Interviewer: The target is ArnR1-like winged helix-turn-helix domain-containing protein from Candidatus Lokiarchaeota archaeon.
Target sequence: MEKTAHDPSEKDKETLLSFRYLLGEMGIQMLVAIYRGANTKTAIQLLSGVPMSCVIGRLPVLLNLNLVYQTQEEYHVTEKGIQFLKVTDQD
Starting binder sequence: QEQEEEELSEEELEEILEKLPKKLQRLARRIIKAVKEEKLDELKIAFQKFNEELDKVLRTGPETYGDEFLEATQVFFKYGIKEFIKLPEKLQ

This is the structural model for those sequences.
Amino acid sequence: MEKTAHDPSEKDKETLLSFRYLLGEMGIQMLVAIYRGANTKTAIQLLSGVPMSCVIGRLPVLLNLNLVYQTQEEYHVTEKGIQFLKVTDQD
Amino acid sequence: QEQEEEELSEEELEEILEKLPKKLQRLARRIIKAVKEEKLDELKIAFQKFNEELDKVLRTGPETYGDEFLEATQVFFKYGIKEFIKLPEKLQ
Repeated sequence: MEKTAHDPSEKDKETLLSFRYLLGEMGIQMLVAIYRGANTKTAIQLLSGVPMSCVIGRLPVLLNLNLVYQTQEEYHVTEKGIQFLKVTDQD
Repeated sequence: QEQEEEELSEEELEEILEKLPKKLQRLARRIIKAVKEEKLDELKIAFQKFNEELDKVLRTGPETYGDEFLEATQVFFKYGIKEFIKLPEKLQ
């Protein structure tokens, strides 16, 4: 039997789900905002409701987990970030 | 001294922790202990509590804490993310 390349295993889903402990509520809300199109720190603050100091402090976590990538001064969700949002029902 | 991207000595990690308020220090040490003891469930709980307390501190505004605190939390998270990812793979 062969699964599609896009279907994460149950183990991979558990790993993604566990990232919620690293992100916390604020990190998740920031990721949701970025997914919805907020691509600057100010836009993330406004759409997520997360204070700017928390936006600054938690963006490195999103980047280091490869849930978000940055080009120039713009932030974008990765495919892994989209999968995280799906497994956590945040999309 | 050369700045290496990846590895923090235990002494460097302790220096970072000293820049955190006492409750965050205790929670960070709890995380470090859970990593050393390879206790994944305890690591998850300790991180959750660390994040809850961090959120309380950050909500007090930048006048209550300084840039040194923010830098320390970022360095600590880089350590914690690395260890959090490694531990499930070691146990499986």
The structures and binding effects discussed here all come from structure-based computation; none has been measured. The first step is L54→V + D55→S + L70→K. What do the old residues do?

Designer: All three are on the binder. In helix 3, D55 packs against the target's M26 and forms a salt bridge with its R58, while L54 only grazes R58. In helix 4, L70 lightly touches the target's S53. The combination is computed to be strongly unfavorable, so the starting design remains the best design so far. The prediction no longer places the binder dependably, so there are no new contacts to read. Losing D55's negative charge opposite R58 may contribute, but the three replacements can't be separated.

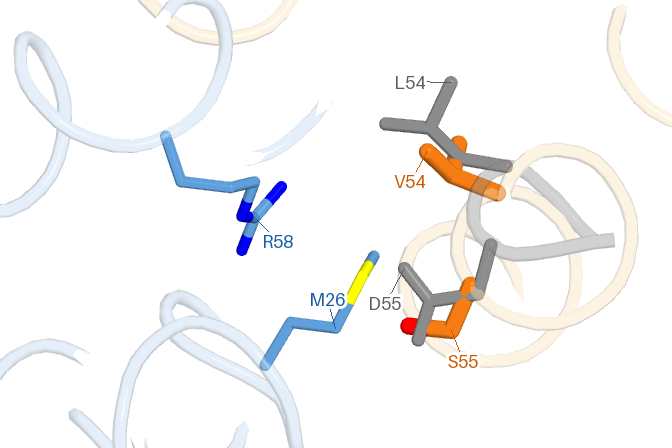
Close-up of D55→S and L54→V near the target's M26 and R58, with the old side chains gray, the new ones orange and the target's residues blue. Dashes in these pictures mark polar contacts in a single prediction; the text counts only contacts that most of the models share.

Interviewer: Next is a single replacement in helix 4, I85→Q. What is at stake there?

Designer: Not much contact: I85 only brushes the target's F19 and L65. Even so, predicted affinity falls, and the best design so far is unchanged. Q85 still skims F19 and L65 and adds a faint touch on K80. Perhaps a polar side chain is a poorer neighbor for the hydrophobic F19 and L65 than isoleucine is.

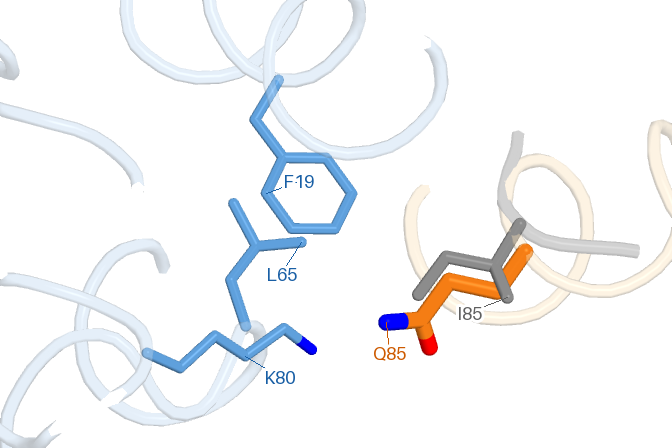
Close-up of I85→Q with the target's F19, L65 and K80.

Interviewer: The next step is F77→S + Q92→V. Where do these sit?

Designer: F77 is in helix 4 and packs against the target's V61. Q92, at the end of the chain, has no lasting contact with the target. Together the replacements are predicted to diminish binding, and neither is kept. S77 loses its hold on the target, while V92 makes only a faint contact with K11. Serine is small and polar, so it probably can't replace the hydrophobic contact phenylalanine makes with V61, though the pair was tested only together.

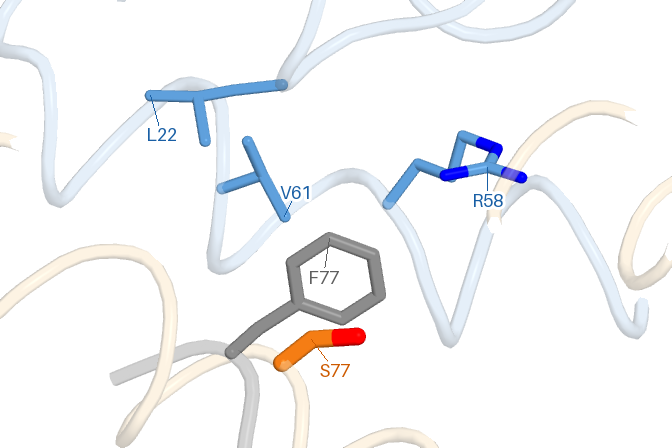
Close-up of F77→S with the target's L22, R58 and V61.

Interviewer: Then comes R59→M + F77→M + F84→H. What do those three touch?

Designer: R59, in helix 3, packs on the target's M26. In helix 4, F77 covers V61, and F84 sits against S18, Y21 and L22. This version scores far below the best design so far in the predictions, so the starting design still leads. Its binding pose can't be trusted, which leaves the new contacts unknown. Two aromatic side chains disappear from helix 4 at once, a plausible cost, but the blame can't be divided among the three.

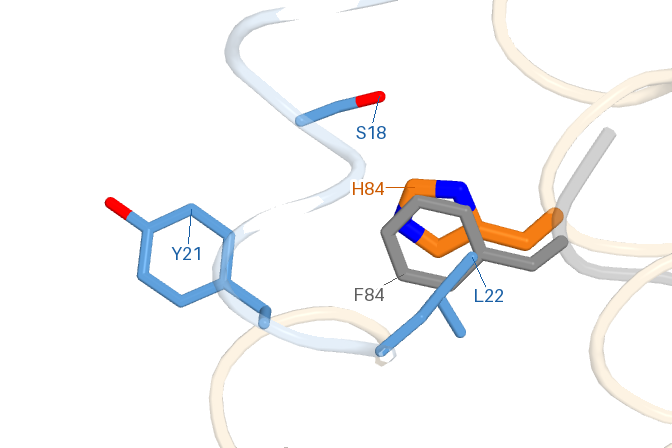
Close-up of F84→H with the target's S18, Y21 and L22.

Interviewer: What about D55→V + I81→F?

Designer: D55 holds its salt bridge to the target's R58 and packs on M26. I81, in helix 4, rests against L22, V61 and L65. Predicted affinity falls steeply, and both replacements are dropped. Again the model gives no reliable pose. Valine can't form a salt bridge with R58, which may matter, but the contribution of F81 remains unknown.

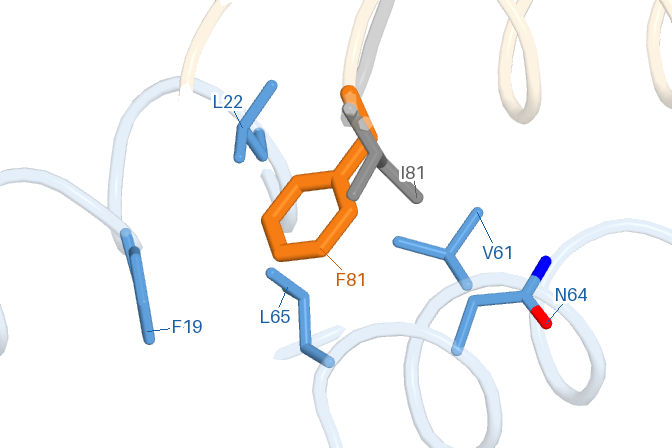
Close-up of I81→F, the variant laid onto the earlier design's pose, with the target's F19, L22, V61, N64 and L65.

Interviewer: The next replacement is F47→A, in helix 3. What does the phenylalanine do?

Designer: It packs against the target's L22. Replacing it is computed to be favorable, and F47→A becomes part of the best design so far. The binder shifts, and A47 now packs on Y21. Elsewhere, L58 gains contact with R58, P62 with S53, and Y65 hydrogen-bonds to the backbone of S53; R59 loses its packing on M26. A likely reading is that the smaller side chain allows a closer fit around it.

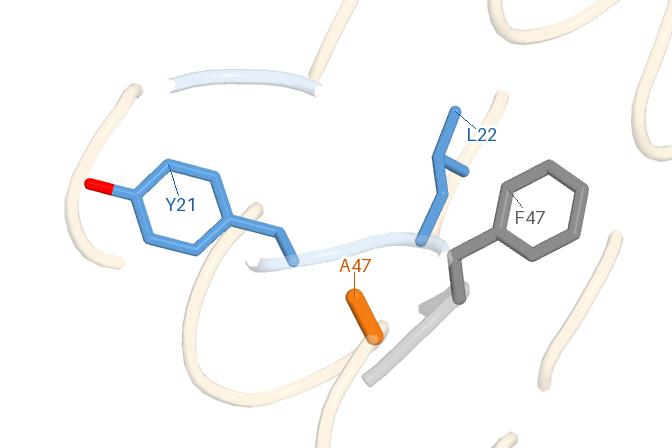
Close-up of F47→A with the target's Y21 and L22.

Interviewer: With A47 in place, the next step is Q48→A + L70→M + I85→Q. What are the old contacts now?

Designer: Q48, in helix 3, has no steady contact with the target. L70 packs on the target's G57, and in the shifted pose I85 merely grazes T15. The trio is predicted to boost binding, and all three are carried forward. M70 reaches both G57 and P60, A48 remains without contact, and Q85 loses its faint one. D55 gains packing on C54 and F77 on L65, while several contacts with S53 disappear. The longer reach of methionine may help, but no single replacement can claim the gain. I85→Q was unfavorable alone in the starting design, where its surroundings were different.

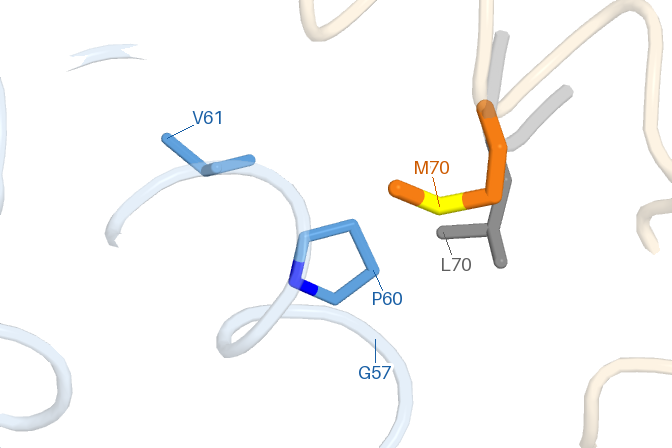
Close-up of L70→M with the target's G57, P60 and V61.

Interviewer: Now E52→R + Q74→T. What do these two contribute?

Designer: E52, in helix 3, makes no steady contact. Q74, in helix 4, packs on the target's P60, V61 and N64, and its side chain hydrogen-bonds to the backbone of P60. The new version scores above its predecessor in the predictions, so both replacements stay. R52 is still without contact, and T74 keeps the packing but gives up the hydrogen bond. L58 gains a hydrogen bond from its backbone to S53, and P62 packs on I56. These changes don't clearly explain the gain, nor show which replacement matters.

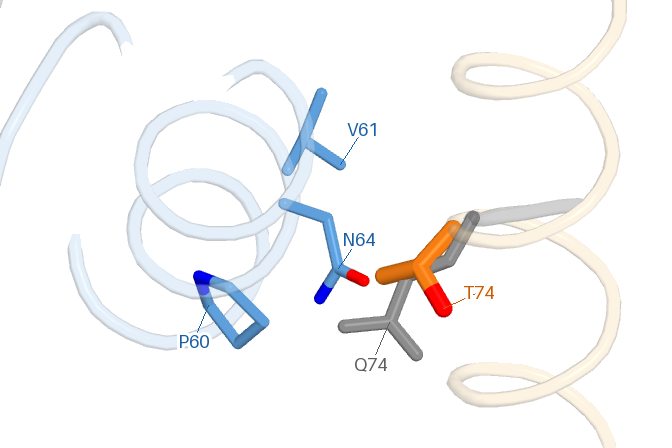
Close-up of Q74→T with the target's P60, V61 and N64.

Interviewer: The next step is R59→F + G80→V. What is there beforehand?

Designer: R59 lightly touches the target's M26, P51, S53 and C54. G80, in helix 4, has no steady contact. The result is computed to be strongly unfavorable, and the best design so far stands. Yet F59 packs on P51 and C54, and V80 packs on L22. On paper the pair gains contacts, so the contacts don't explain the loss.

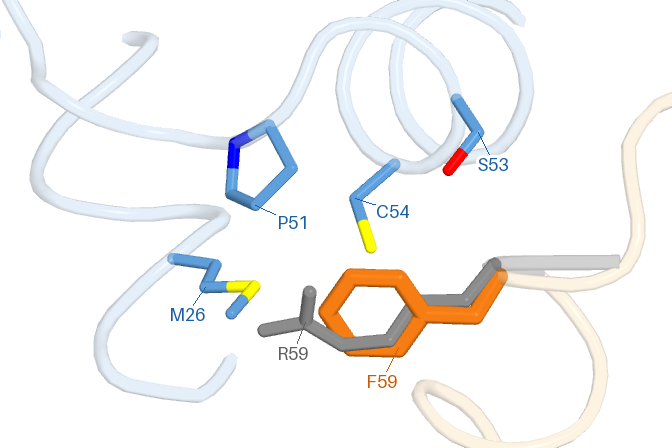
Close-up of R59→F with the target's M26, P51, S53 and C54.

Interviewer: Then F77→Y, on its own. What does F77 touch by this stage?

Designer: It packs against the target's L22, V61 and L65. Predicted affinity holds about level, so F77 is retained. Y77 keeps all three contacts, and its side chain adds a hydrogen bond to the backbone of L22; L87 also gains packing on L16. The aromatic ring seems to be what this spot needs, with the extra hydroxyl tolerated rather than rewarded.

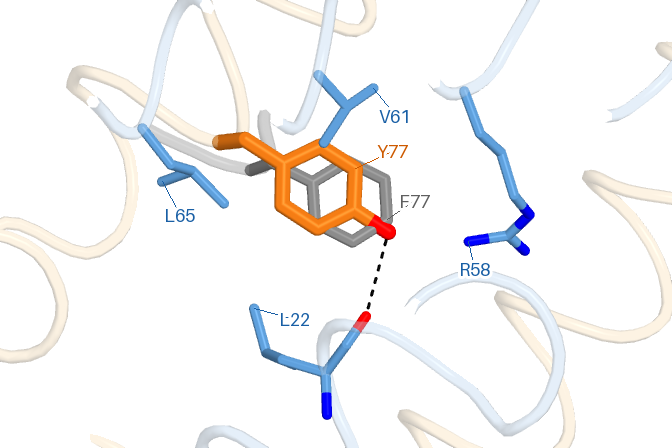
Close-up of F77→Y with the target's L22, R58, V61 and L65.

Interviewer: What happens with P88→F, near the end of helix 4?

Designer: P88 has no steady contact with the target. The replacement is predicted to boost binding and joins the best design so far. F88 packs on the target's L16, Q83 and V87. Elsewhere, E38 forms a salt bridge with K11, L40 packs on T15 and L43 on S18, while N51 and L58 each lose a hydrogen bond. The large aromatic side chain probably helps by covering hydrophobic L16 and V87.

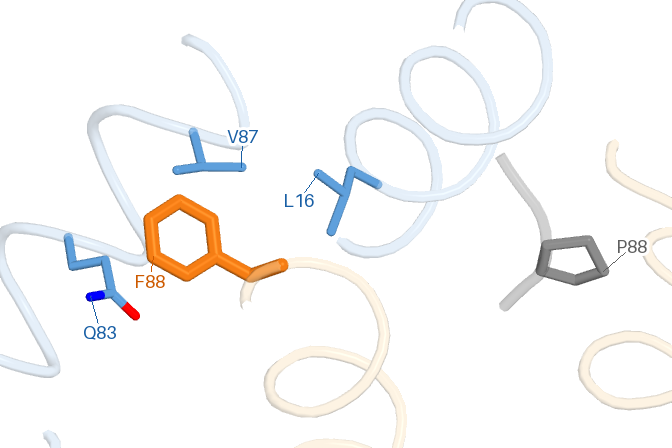
Close-up of P88→F, the old binder laid onto the new pose, with the target's L16, Q83 and V87.

Interviewer: The next step is I81→F + F84→H + L91→F, all in helix 4. What do they replace?

Designer: I81 packs on the target's L22, L65 and F84. The binder's own F84 packs on L16, F19, F84 and V87, and L91 covers S9, D12, K13 and L16. Predicted affinity drops sharply, and none of the three is adopted. F81 moves to F19, L65 and L67. H84 hydrogen-bonds with T15 and S18 but no longer packs on L16, F84 or V87, and F91 only grazes D7 and P8. The loss of hydrophobic contact is a reasonable suspect, though it is spread over the combination.

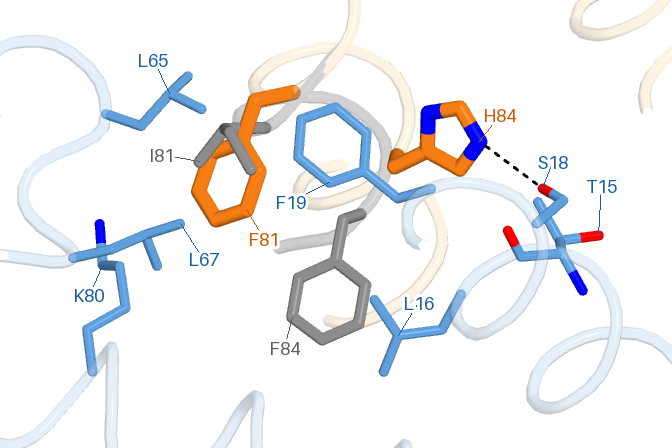
Close-up of F84→H and I81→F with the target's T15, L16, S18, F19, L65, L67 and K80.

Interviewer: And R59→Y + L87→W?

Designer: R59 still has only light contacts with the target's M26, P51, S53 and C54. L87, in helix 4, packs on D12, T15 and L16. This pair is predicted to diminish binding severely, leaving the best design so far as it was. Y59 packs on P51 and C54, but W87 keeps only T15. D55 also loses C54, and E83 loses F19. Tryptophan's bulk may fit poorly where leucine sat, but the two effects can't be told apart.

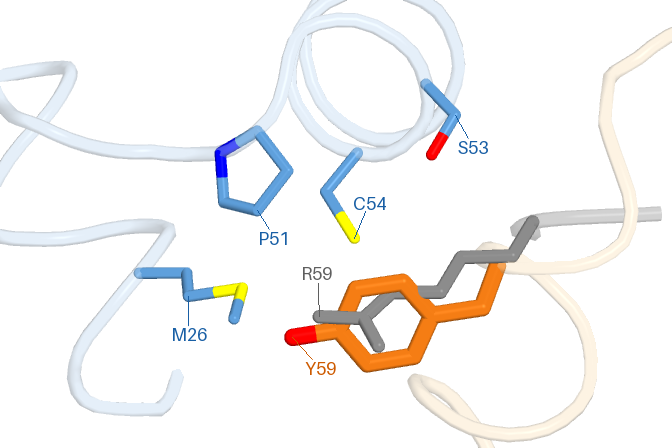
Close-up of R59→Y with the target's M26, P51, S53 and C54.

Interviewer: Next, A47→V. What is the alanine doing?

Designer: It packs on the target's Y21. In the predictions, valine scores far below alanine here, so A47 stays. V47 touches both Y21 and L22, but the pose shifts: E38 loses its salt bridge with K11, and L40 lets go of E14 and T15. Even this modest added bulk seems too much for the spot.

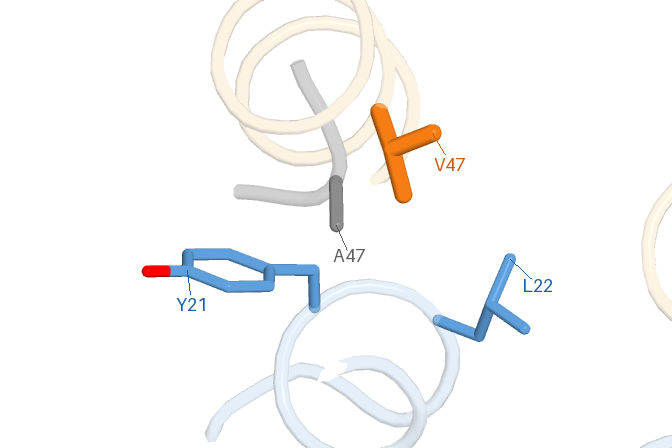
Close-up of A47→V with the target's Y21 and L22.

Interviewer: Then L40→E + F77→Y + L91→F. What do the old residues hold?

Designer: L40, early in helix 3, packs on the target's E14 and T15. F77 packs on L22, L23, V61 and L65, and L91 on S9, D12, K13 and L16. The combination is computed to be highly unfavorable and is set aside. E40 packs on S18 instead, Y77 loses L23 but hydrogen-bonds to the backbone of L22, and F91 trades S9 for P8. Adding a negative charge near E14 could be harmful, but that remains a guess within a triple replacement.

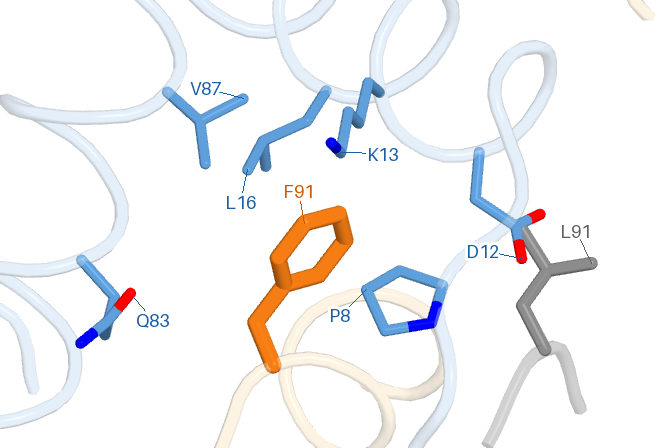
Close-up of L91→F, the old binder laid onto the new pose, with the target's P8, D12, K13, L16, Q83 and V87.

Interviewer: What about L43→H + K44→W + Q85→E?

Designer: In helix 3, L43 packs on the target's S18 and K44 on Y21. Q85, in helix 4, barely reaches K80 and Q83. Predicted affinity falls by a large margin, and all three old residues remain. No dependable pose emerges, so the contacts offer no explanation and the replacements can't be ranked.

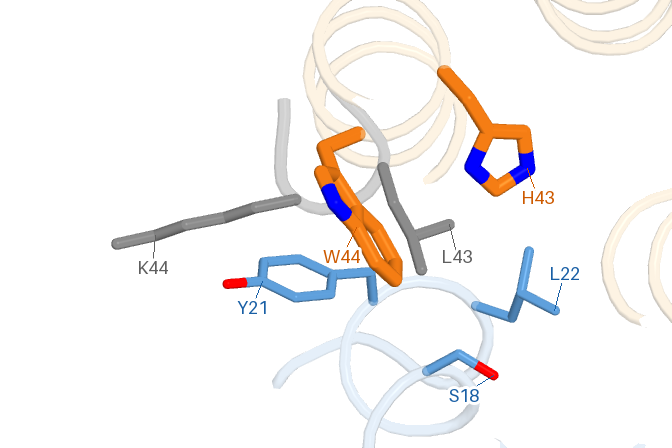
Close-up of K44→W and L43→H with the target's S18, Y21 and L22.

Interviewer: And L54→R, alone in helix 3?

Designer: L54 makes only a slight contact with the target's R58. Arginine is computed to be strongly unfavorable there, and L54 is kept. The model can't settle on a pose. A second positive charge beside R58 may well repel it.

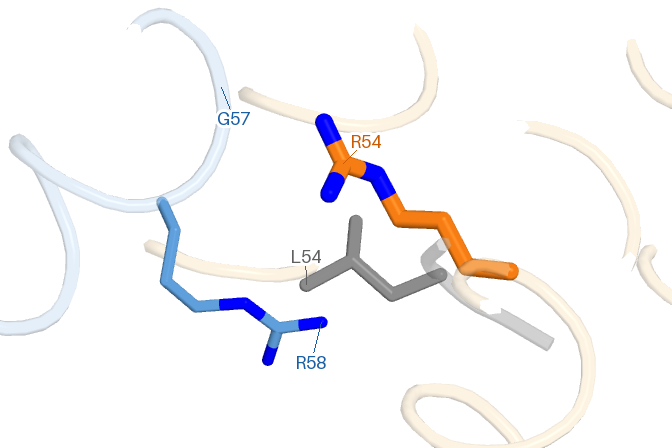
Close-up of L54→R with the target's G57 and R58.

Interviewer: So which design is the overall best, and what does it carry?

Designer: It is the version completed by P88→F. It also carries F47→A, Q48→A, E52→R, L70→M, Q74→T and I85→Q, and it is predicted to bind far better than the starting design.
Overall best binder sequence: QEQEEEELSEEELEEILEKLPKKLQRLARRIIKAVKEEKLDELKIAAAKFNRELDKVLRTGPETYGDEFMEATTVFFKYGIKEFQKLFEKLQ

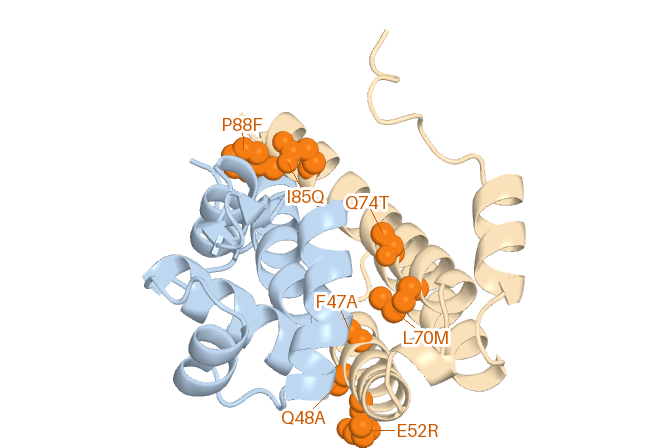
The whole final complex, with the target pale blue, the binder pale orange and the side chains that differ from the start shown as orange spheres.

Interviewer: What does this target want from a binder?

Designer: The predictions favor a largely hydrophobic helix 4. Position 77 needs an aromatic side chain: phenylalanine and tyrosine score alike, while serine appears in a weaker pair. An aromatic at 88 is the clearest gain there, covering L16 and V87. I81, F84, L87 and L91 also carry much of the contact, and every combination that alters them fares far worse, though none was tested alone.

In helix 3, position 47 should stay small: alanine beats both phenylalanine and valine. L40 and L43 are best left hydrophobic, with less certainty because their replacements came in groups. D55 suits the positive charge of R58, and both combinations that remove it do badly. Avoid adding a positive charge at 54. Keeping R59 is prudent too, although its contacts don't show why.

N51, which hydrogen-bonds to R58 and the backbone of L22, was never varied. Neither were E38 and K90, which pair with K11 and D12. Their contacts make them sensible to keep, but their importance is untested.